# Side-chain replacements in a minibinder against a PemK/MazF family toxin

The starting design was a helical minibinder of 80 residues, directed at a bacterial PemK/MazF family toxin from a type II toxin-antitoxin system.

Target sequence: MSDIPVRRGQIWYADLPDEEIGSVQSGRRPVLVTQSDRLNRNSTTVVVAIITSRLKRIDDPAHVVLPIMKGLPMQSMVEAEQRKTISKSQLLDYRCTLDNKTMARVTRALRRCEMDSDGPNYRIRRKRGNKAQVPIRRRSSK

Starting design: MSPSSEDLEHLYEGSAKIIRSFAVSGNKESLKMLARQYMKFVKNPNLSPKFRAHSLRIFELVLEVLKEVEEEEKEKEKEQ

Predicted starting complex, target first:
């Protein structure tokens, strides 16, 4: 275990025993910490996004091409749609931290993963309180 | 979303700094790995023309840096 405090924007190698991982390295993969630092300070778990050196569908709104970094010397991209909650004990080695511009691109990709819709838009909100407004879903089916 | 031209220039500037640092540290293995990876990108018709052009810029830089490292090693051997 590293003694580096876990922070949003850090890249670590992590032990991911998911069967989707068995095609490359025996579950050891680079991941990006996407969880807020409030939760990083107060939780034994962490939310991460998968990083891959196989650049498929780089134009996908959820994918973010990364610069070459000393701790991650292969050309890689973040797949923001591939998020997992893992134990902090699965973070093996700290590698590097993204710069602010790159992390801003990741933040936009994360929002695209959760906020785009084909129907009614929940971005217009009633003041939070005693009532939840039921969303009106509009289908664009033909 | 494909990176914009501004995003690609930012990626190039950051990547070039690191690529040159590999030459200073003598990390030829990382440089050779990058050359192989970027040649695949240059040849991949499924990648956008802008990203293939960016990849060619990186590939050419990596080859230039490798040549400089290899020339420096040859000069050191002659000085022995």

The binder's first helix lay along target residues V65 to K70, contacting them through L11, S15, I18 and F22, while its D7 and H10 reached target R105, D99 and K101. The second helix faced target I68 and P73 to Q75, and binder F41, L47 and F51 together covered target L55 and I58.

All structures and outcomes were computed, and none was confirmed by experiment. Each mutant was made from, and compared with, the best design so far, called the reference.

1. The predicted verdict on L11F/F22W/Q37R/F41Q was much weaker binding. The mutant could not be placed reliably on the target. The larger ring at binder position 11 may have crowded target V65, L66 and P67, and glutamine may have covered target L55 poorly, but neither effect was isolated.

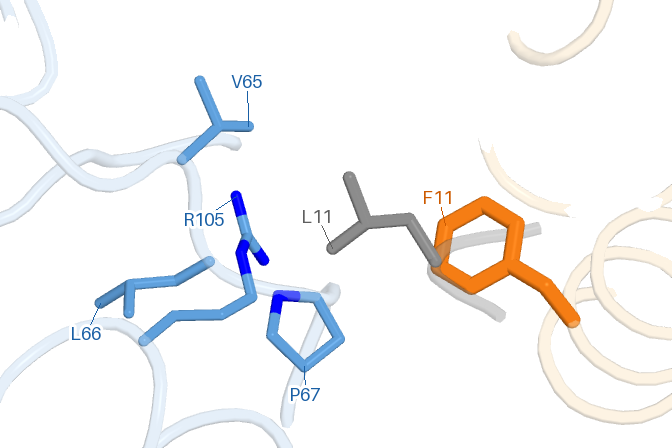
L11F overlaid on the reference pose near target V65, L66 and P67, with the old side chain gray, the new one orange and target residues blue. Dashes in these pictures mark polar contacts in a single prediction; the text follows the consensus of the predictions, so the two can differ.

2. Taken alone, H10D was predicted to bind less tightly than the reference. Histidine had hydrogen-bonded to target D99 and rested against target K101. Aspartate formed a salt bridge with that lysine, but binder D7 lost its bridge to target R105. The new charge pair apparently did not repay the losses.

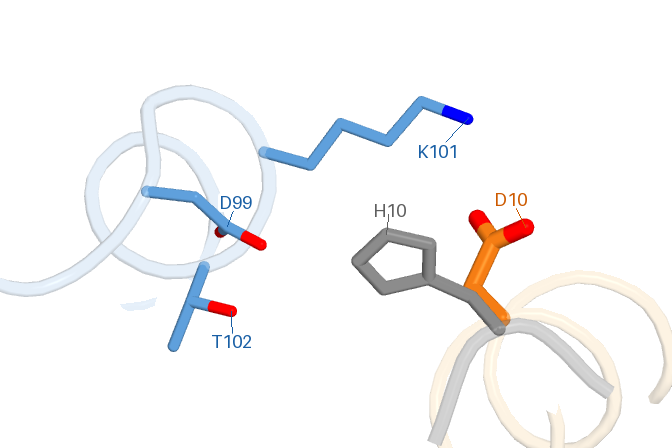
H10D beside target D99, K101 and T102.

3. Introduced into this binder, P3L/D7Q/Q37A/L47S was a large setback for predicted binding. Binder Q7 still touched target R105 but lacked the charge for a salt bridge, while the shorter A37 and S47 let go of target Q75 and I58, respectively. The cost could not be assigned to any one loss.

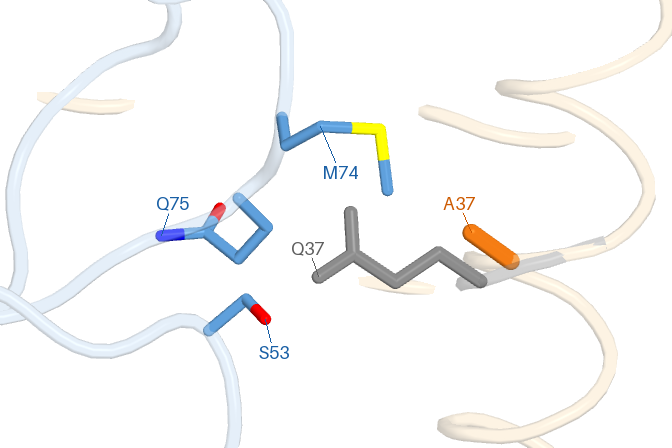
Q37A with target S53, M74 and Q75.

4. With L47F, modelled binding held about steady, and the reference was retained. Phenylalanine lay against target I58 as leucine had, suggesting that either hydrophobic side chain could serve. Elsewhere, binder F22 and F51 slipped away from target P73 and V65 without evident cost.

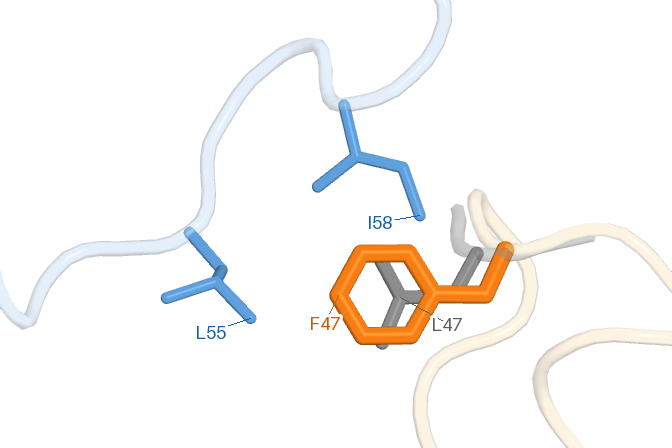
L47F beside target L55 and I58.

5. The S2K/L11R/L34S mutant was expected to bind less tightly than the reference. It adopted a different pose, with binder R11 against target L92 and binder S34 hydrogen-bonded to target R95. Both leucines had covered the nonpolar stretch from target V65 to I68, which probably suited polar replacements poorly.

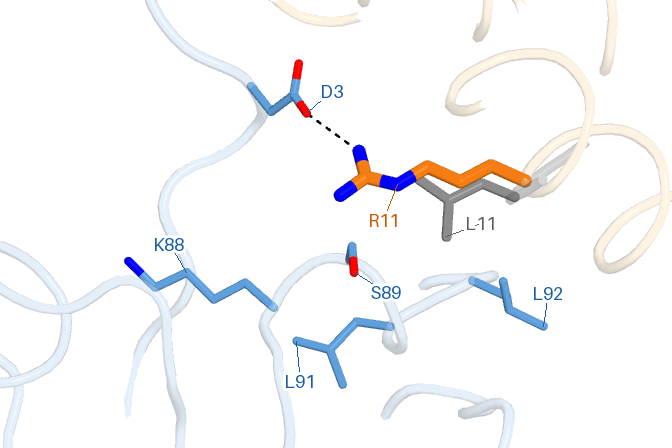
L11R near target K88, L91 and L92, with the old binder overlaid on the new pose.

6. M33I was a roughly neutral change for computed binding and was not carried forward. Methionine had touched target P73 and M74, whereas isoleucine reached only the latter, so the proline contact seemed dispensable.

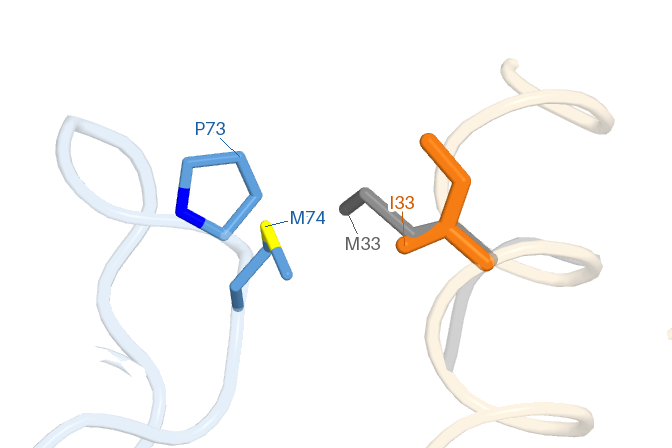
M33I beside target P73 and M74.

7. For L11R/L34W/Q37E/F51Y, predicted binding worsened greatly, and no dependable pose emerged. Binder L11, L34 and F51 had all met hydrophobic target side chains. Adding charge, bulk and a hydroxyl group there plausibly disturbed the fit.

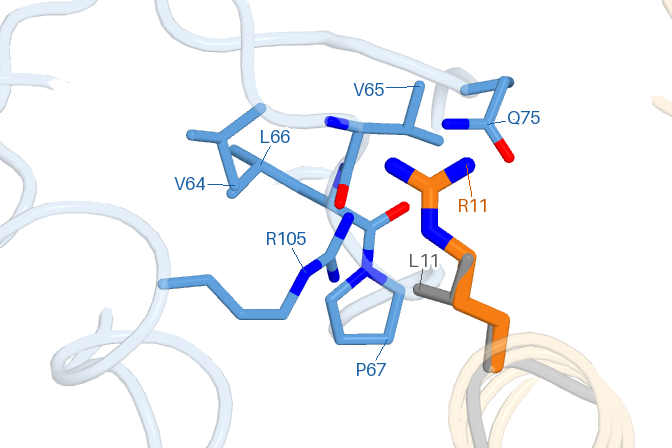
L11R overlaid on the reference pose near target V65, L66 and P67.

8. Taken together, P3Q/S15A/Q37D gave tighter predicted binding, and this mutant became the reference. Where proline had only grazed target R105, binder Q3 lay against target I58 and hydrogen-bonded to target D59. Binder A15 kept contact with target I68 without serine's hydrogen bond, and binder D37 released target Q75. Elsewhere, binder E6 gained a salt bridge to target K101, and binder H10 a hydrogen bond to target T102. No single replacement could be credited, but both surrendered hydrogen bonds appeared expendable.

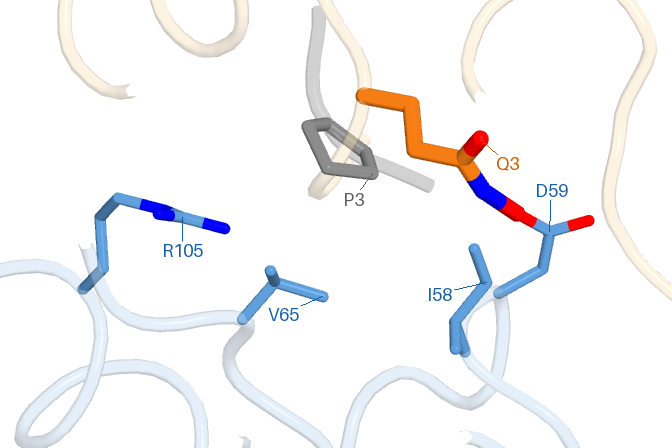
P3Q among target I58, D59, V65 and R105.

9. Introduced into the new reference, Q3M/A15F/L34D/F51K was a severe setback for modelled binding. No trustworthy pose remained to explain it. A likely strain was the charge at binder positions 34 and 51, which had covered nonpolar target residues including I68, L55 and I58.

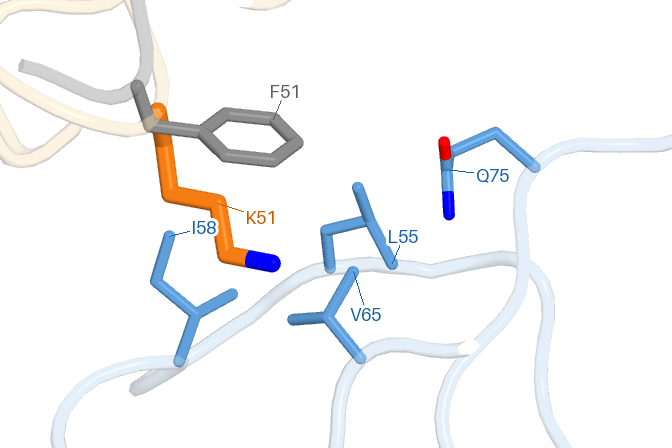
F51K overlaid on the reference pose near target L55, I58, V65 and Q75.

10. The computed verdict on Q3A/L34D/Y38F was much weaker binding, with the pose left uncertain. The replacements removed the groups that had hydrogen-bonded to target D59 and Q75, and put a carboxylate where leucine had met target I68. Burying an unpaired charge is costly, which made L34D a reasonable but unproven suspect.

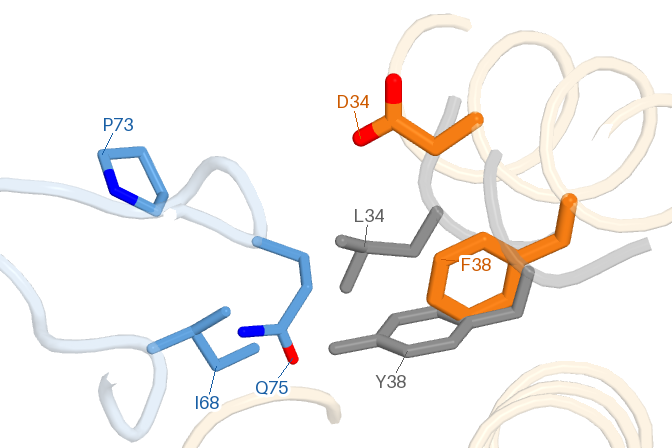
L34D/Y38F overlaid on the reference pose near target I68, P73 and Q75.

11. The E6Y/H10R/L11M/A15D mutant was predicted to bind far less tightly than the reference and found no reliable placement. It removed the acidic partner of target K101, set arginine near that same lysine, and brought aspartate to target I68. Any of these could have contributed.

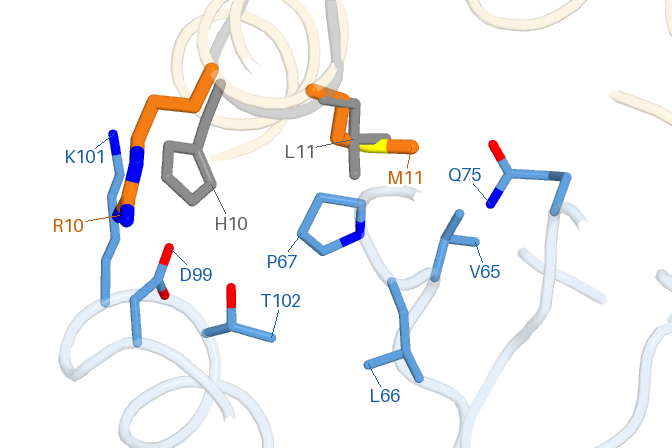
H10R/L11M overlaid on the reference pose near target V65, P67, D99 and K101.

12. In this binder, A15V/I18V/F22Y was a large setback for predicted binding. Binder V15 still touched target I68, and Y22, like F22, only brushed target P73. Binder V18 kept target I68 and M69 but lost target K70, and the bridge from binder E6 to target K101 disappeared. These modest changes did not readily explain so large a decline.

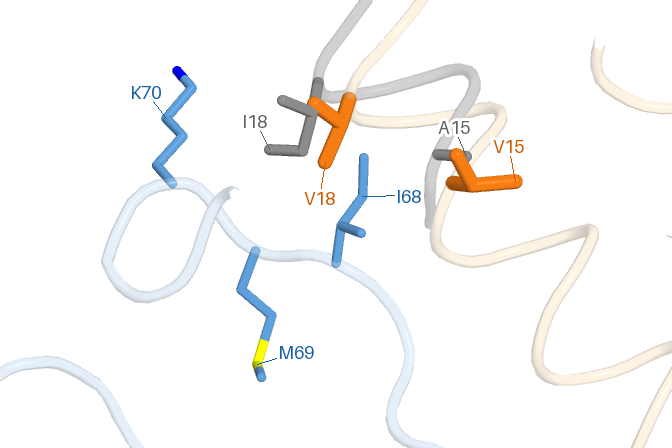
A15V/I18V beside target I68, M69 and K70.

13. With Q3H/L11I/L47R/S48E, expected binding worsened sharply, and the pose was unresolved. Arginine replaced a leucine that had covered target L55 and I58, while glutamate arrived near the like-charged target D59. Isoleucine's different branching may also have fitted poorly against target V65 to P67.

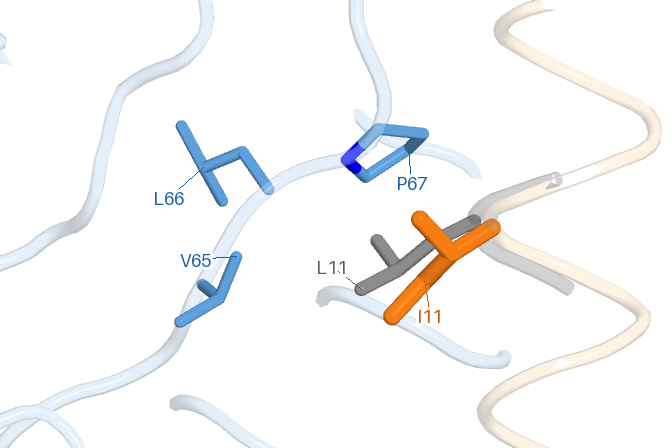
L11I overlaid on the reference pose near target V65, L66 and P67.

14. As a set, Q3L/D7E/A15N/N27D gave far weaker predicted binding than the reference. Yet binder E7 bridged to both target R105 and R108, and binder N15 hydrogen-bonded to the backbone of target I68. Binder L3 exchanged target I58 and D59 for V65, binder D27 stayed clear of the interface, and binder H10 lost its bond to target T102. The contacts left the outcome largely unexplained, showing that new polar bonds were no guarantee of improvement.

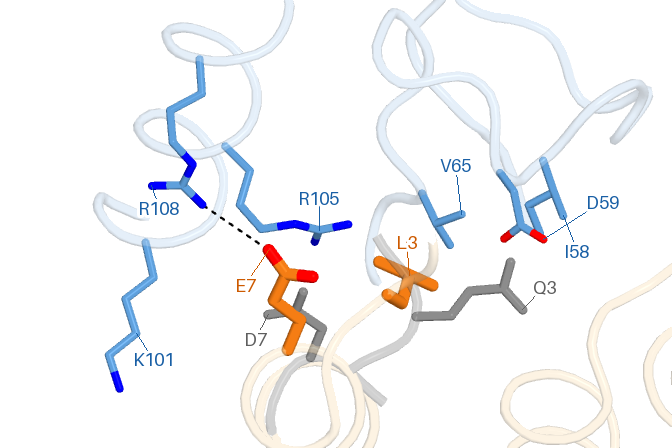
Q3L/D7E with target I58, D59, V65, R105 and R108.

15. Introduced into the reference, S2Q/H10I/A15M was a major setback for computed binding and yielded no credible pose. Isoleucine could not reproduce histidine's hydrogen bonds to target D99 and T102, and methionine may have been too large for the space beside target I68.

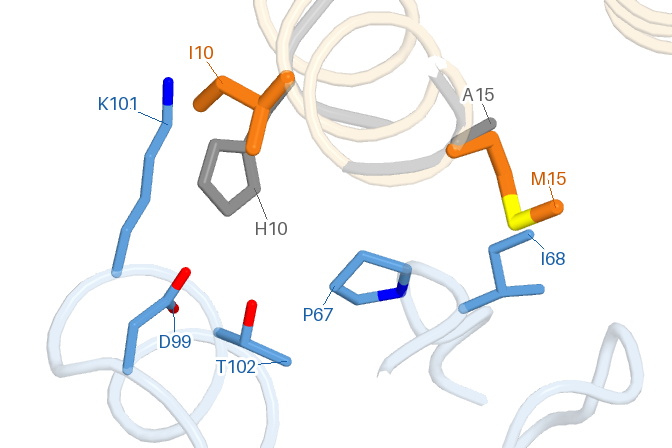
H10I/A15M overlaid on the reference pose near target I68, D99, K101 and T102.

16. For I18T, predicted binding improved, and the mutant became the reference. Threonine kept isoleucine's contacts with target I68 and M69, lost that with target K70, and added a hydrogen bond to the backbone of target I68. Binder F22 also settled against target K70 and P73. A methyl group paired with a hydroxyl seemed well matched to a loop offering both nonpolar side chains and accessible backbone.

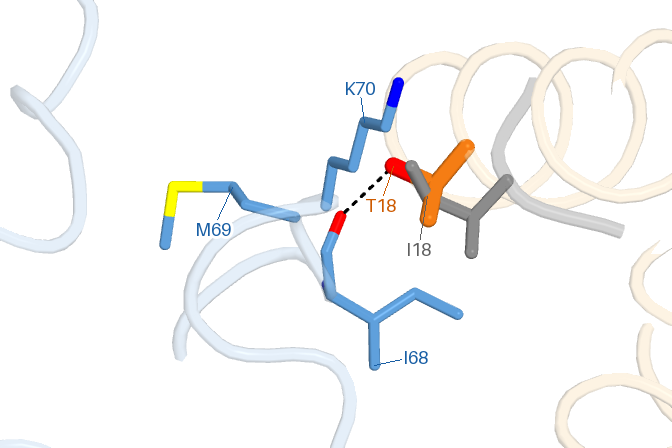
I18T beside target I68, M69 and K70.

17. The E6M/A15K/L34I mutant was expected to bind far less tightly than the reference and could not be positioned with confidence. Methionine could not form the salt bridge to target K101, and both other replacements altered residues touching target I68, where a long, charged lysine was probably hard to accommodate.

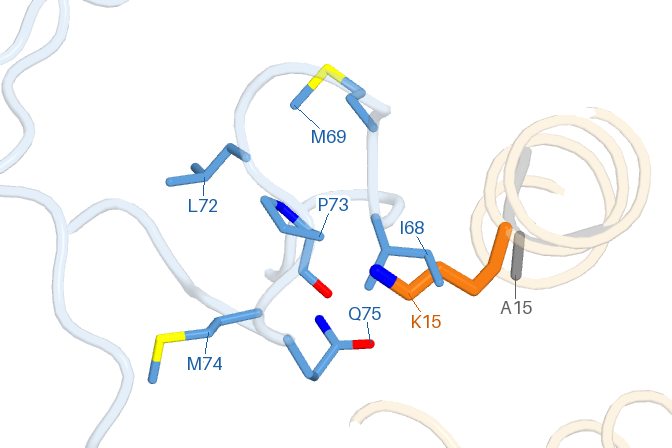
A15K overlaid on the reference pose near target I68, M69 and M74.

18. Introduced together, Q3I/V24E/M33D/Y38F improved predicted binding and was kept. Binder I3 left target I58 and D59 for the hydrophobic V65. Binder F38 gave up tyrosine's hydrogen bond to target Q75 but still touched that residue and also reached target I68. Binder T18 gained contact with target K70, while binder E24 and D33 made no lasting contacts. Better nonpolar packing was a plausible cause, although no replacement was tested alone. The presence of Y38F here strengthened the suspicion of L34D in mutant 10.

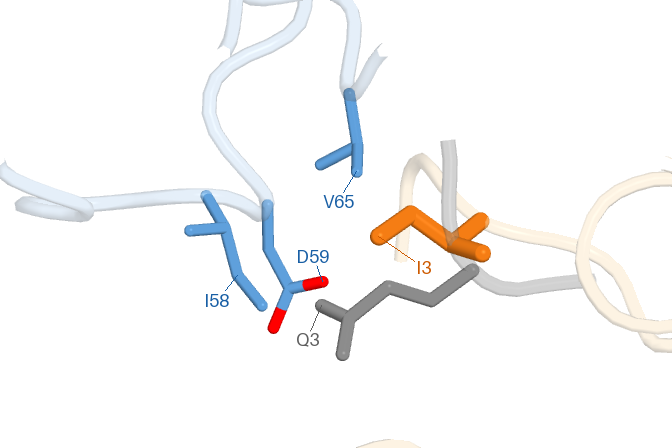
Q3I with target I58, D59 and V65.

Mutant 18 was the best design overall and was predicted to bind far better than the starting design. Relative to the start, it carried P3I/S15A/I18T/V24E/M33D/Q37D/Y38F.

Final design: MSISSEDLEHLYEGAAKTIRSFAESGNKESLKDLARDFMKFVKNPNLSPKFRAHSLRIFELVLEVLKEVEEEEKEKEKEQ

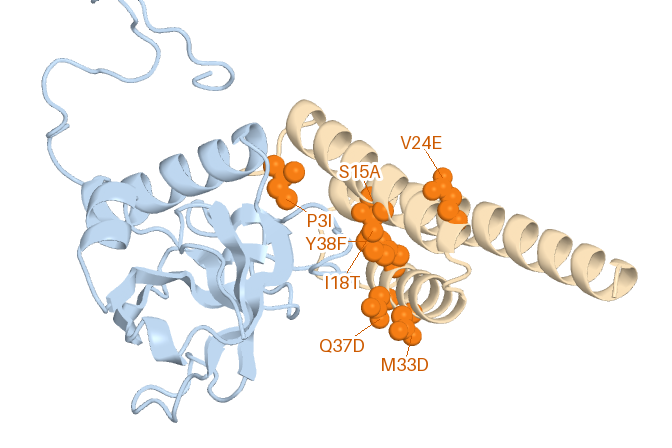
The final complex, with the target pale blue, the binder pale orange and side chains that differ from the start as orange spheres.

For this target, the predictions favored a hydrophobic center: binder I3 and L11 on the stretch from target V65 to P67, binder L34 and F38 on target I68, and binder F41, L47 and F51 over target L55 and I58. Beside target I68, they favored a small residue at binder position 15 and threonine at 18, the only replacement shown to help by itself. At the polar edge, they favored acidic binder residues at 6 and 7 facing target K101 and R105, with histidine at 10 bonding to target D99. Binder positions 24, 33 and 37 accepted acidic residues without steady target contact, and position 47 accepted phenylalanine.

The predictions argued against aspartate at binder position 10, anything larger than serine at 15, and charged or strongly polar side chains at 11, 34, 41, 47 and 51. Only the first of these warnings rested on a single replacement, and the others were inferred from mutants carrying several.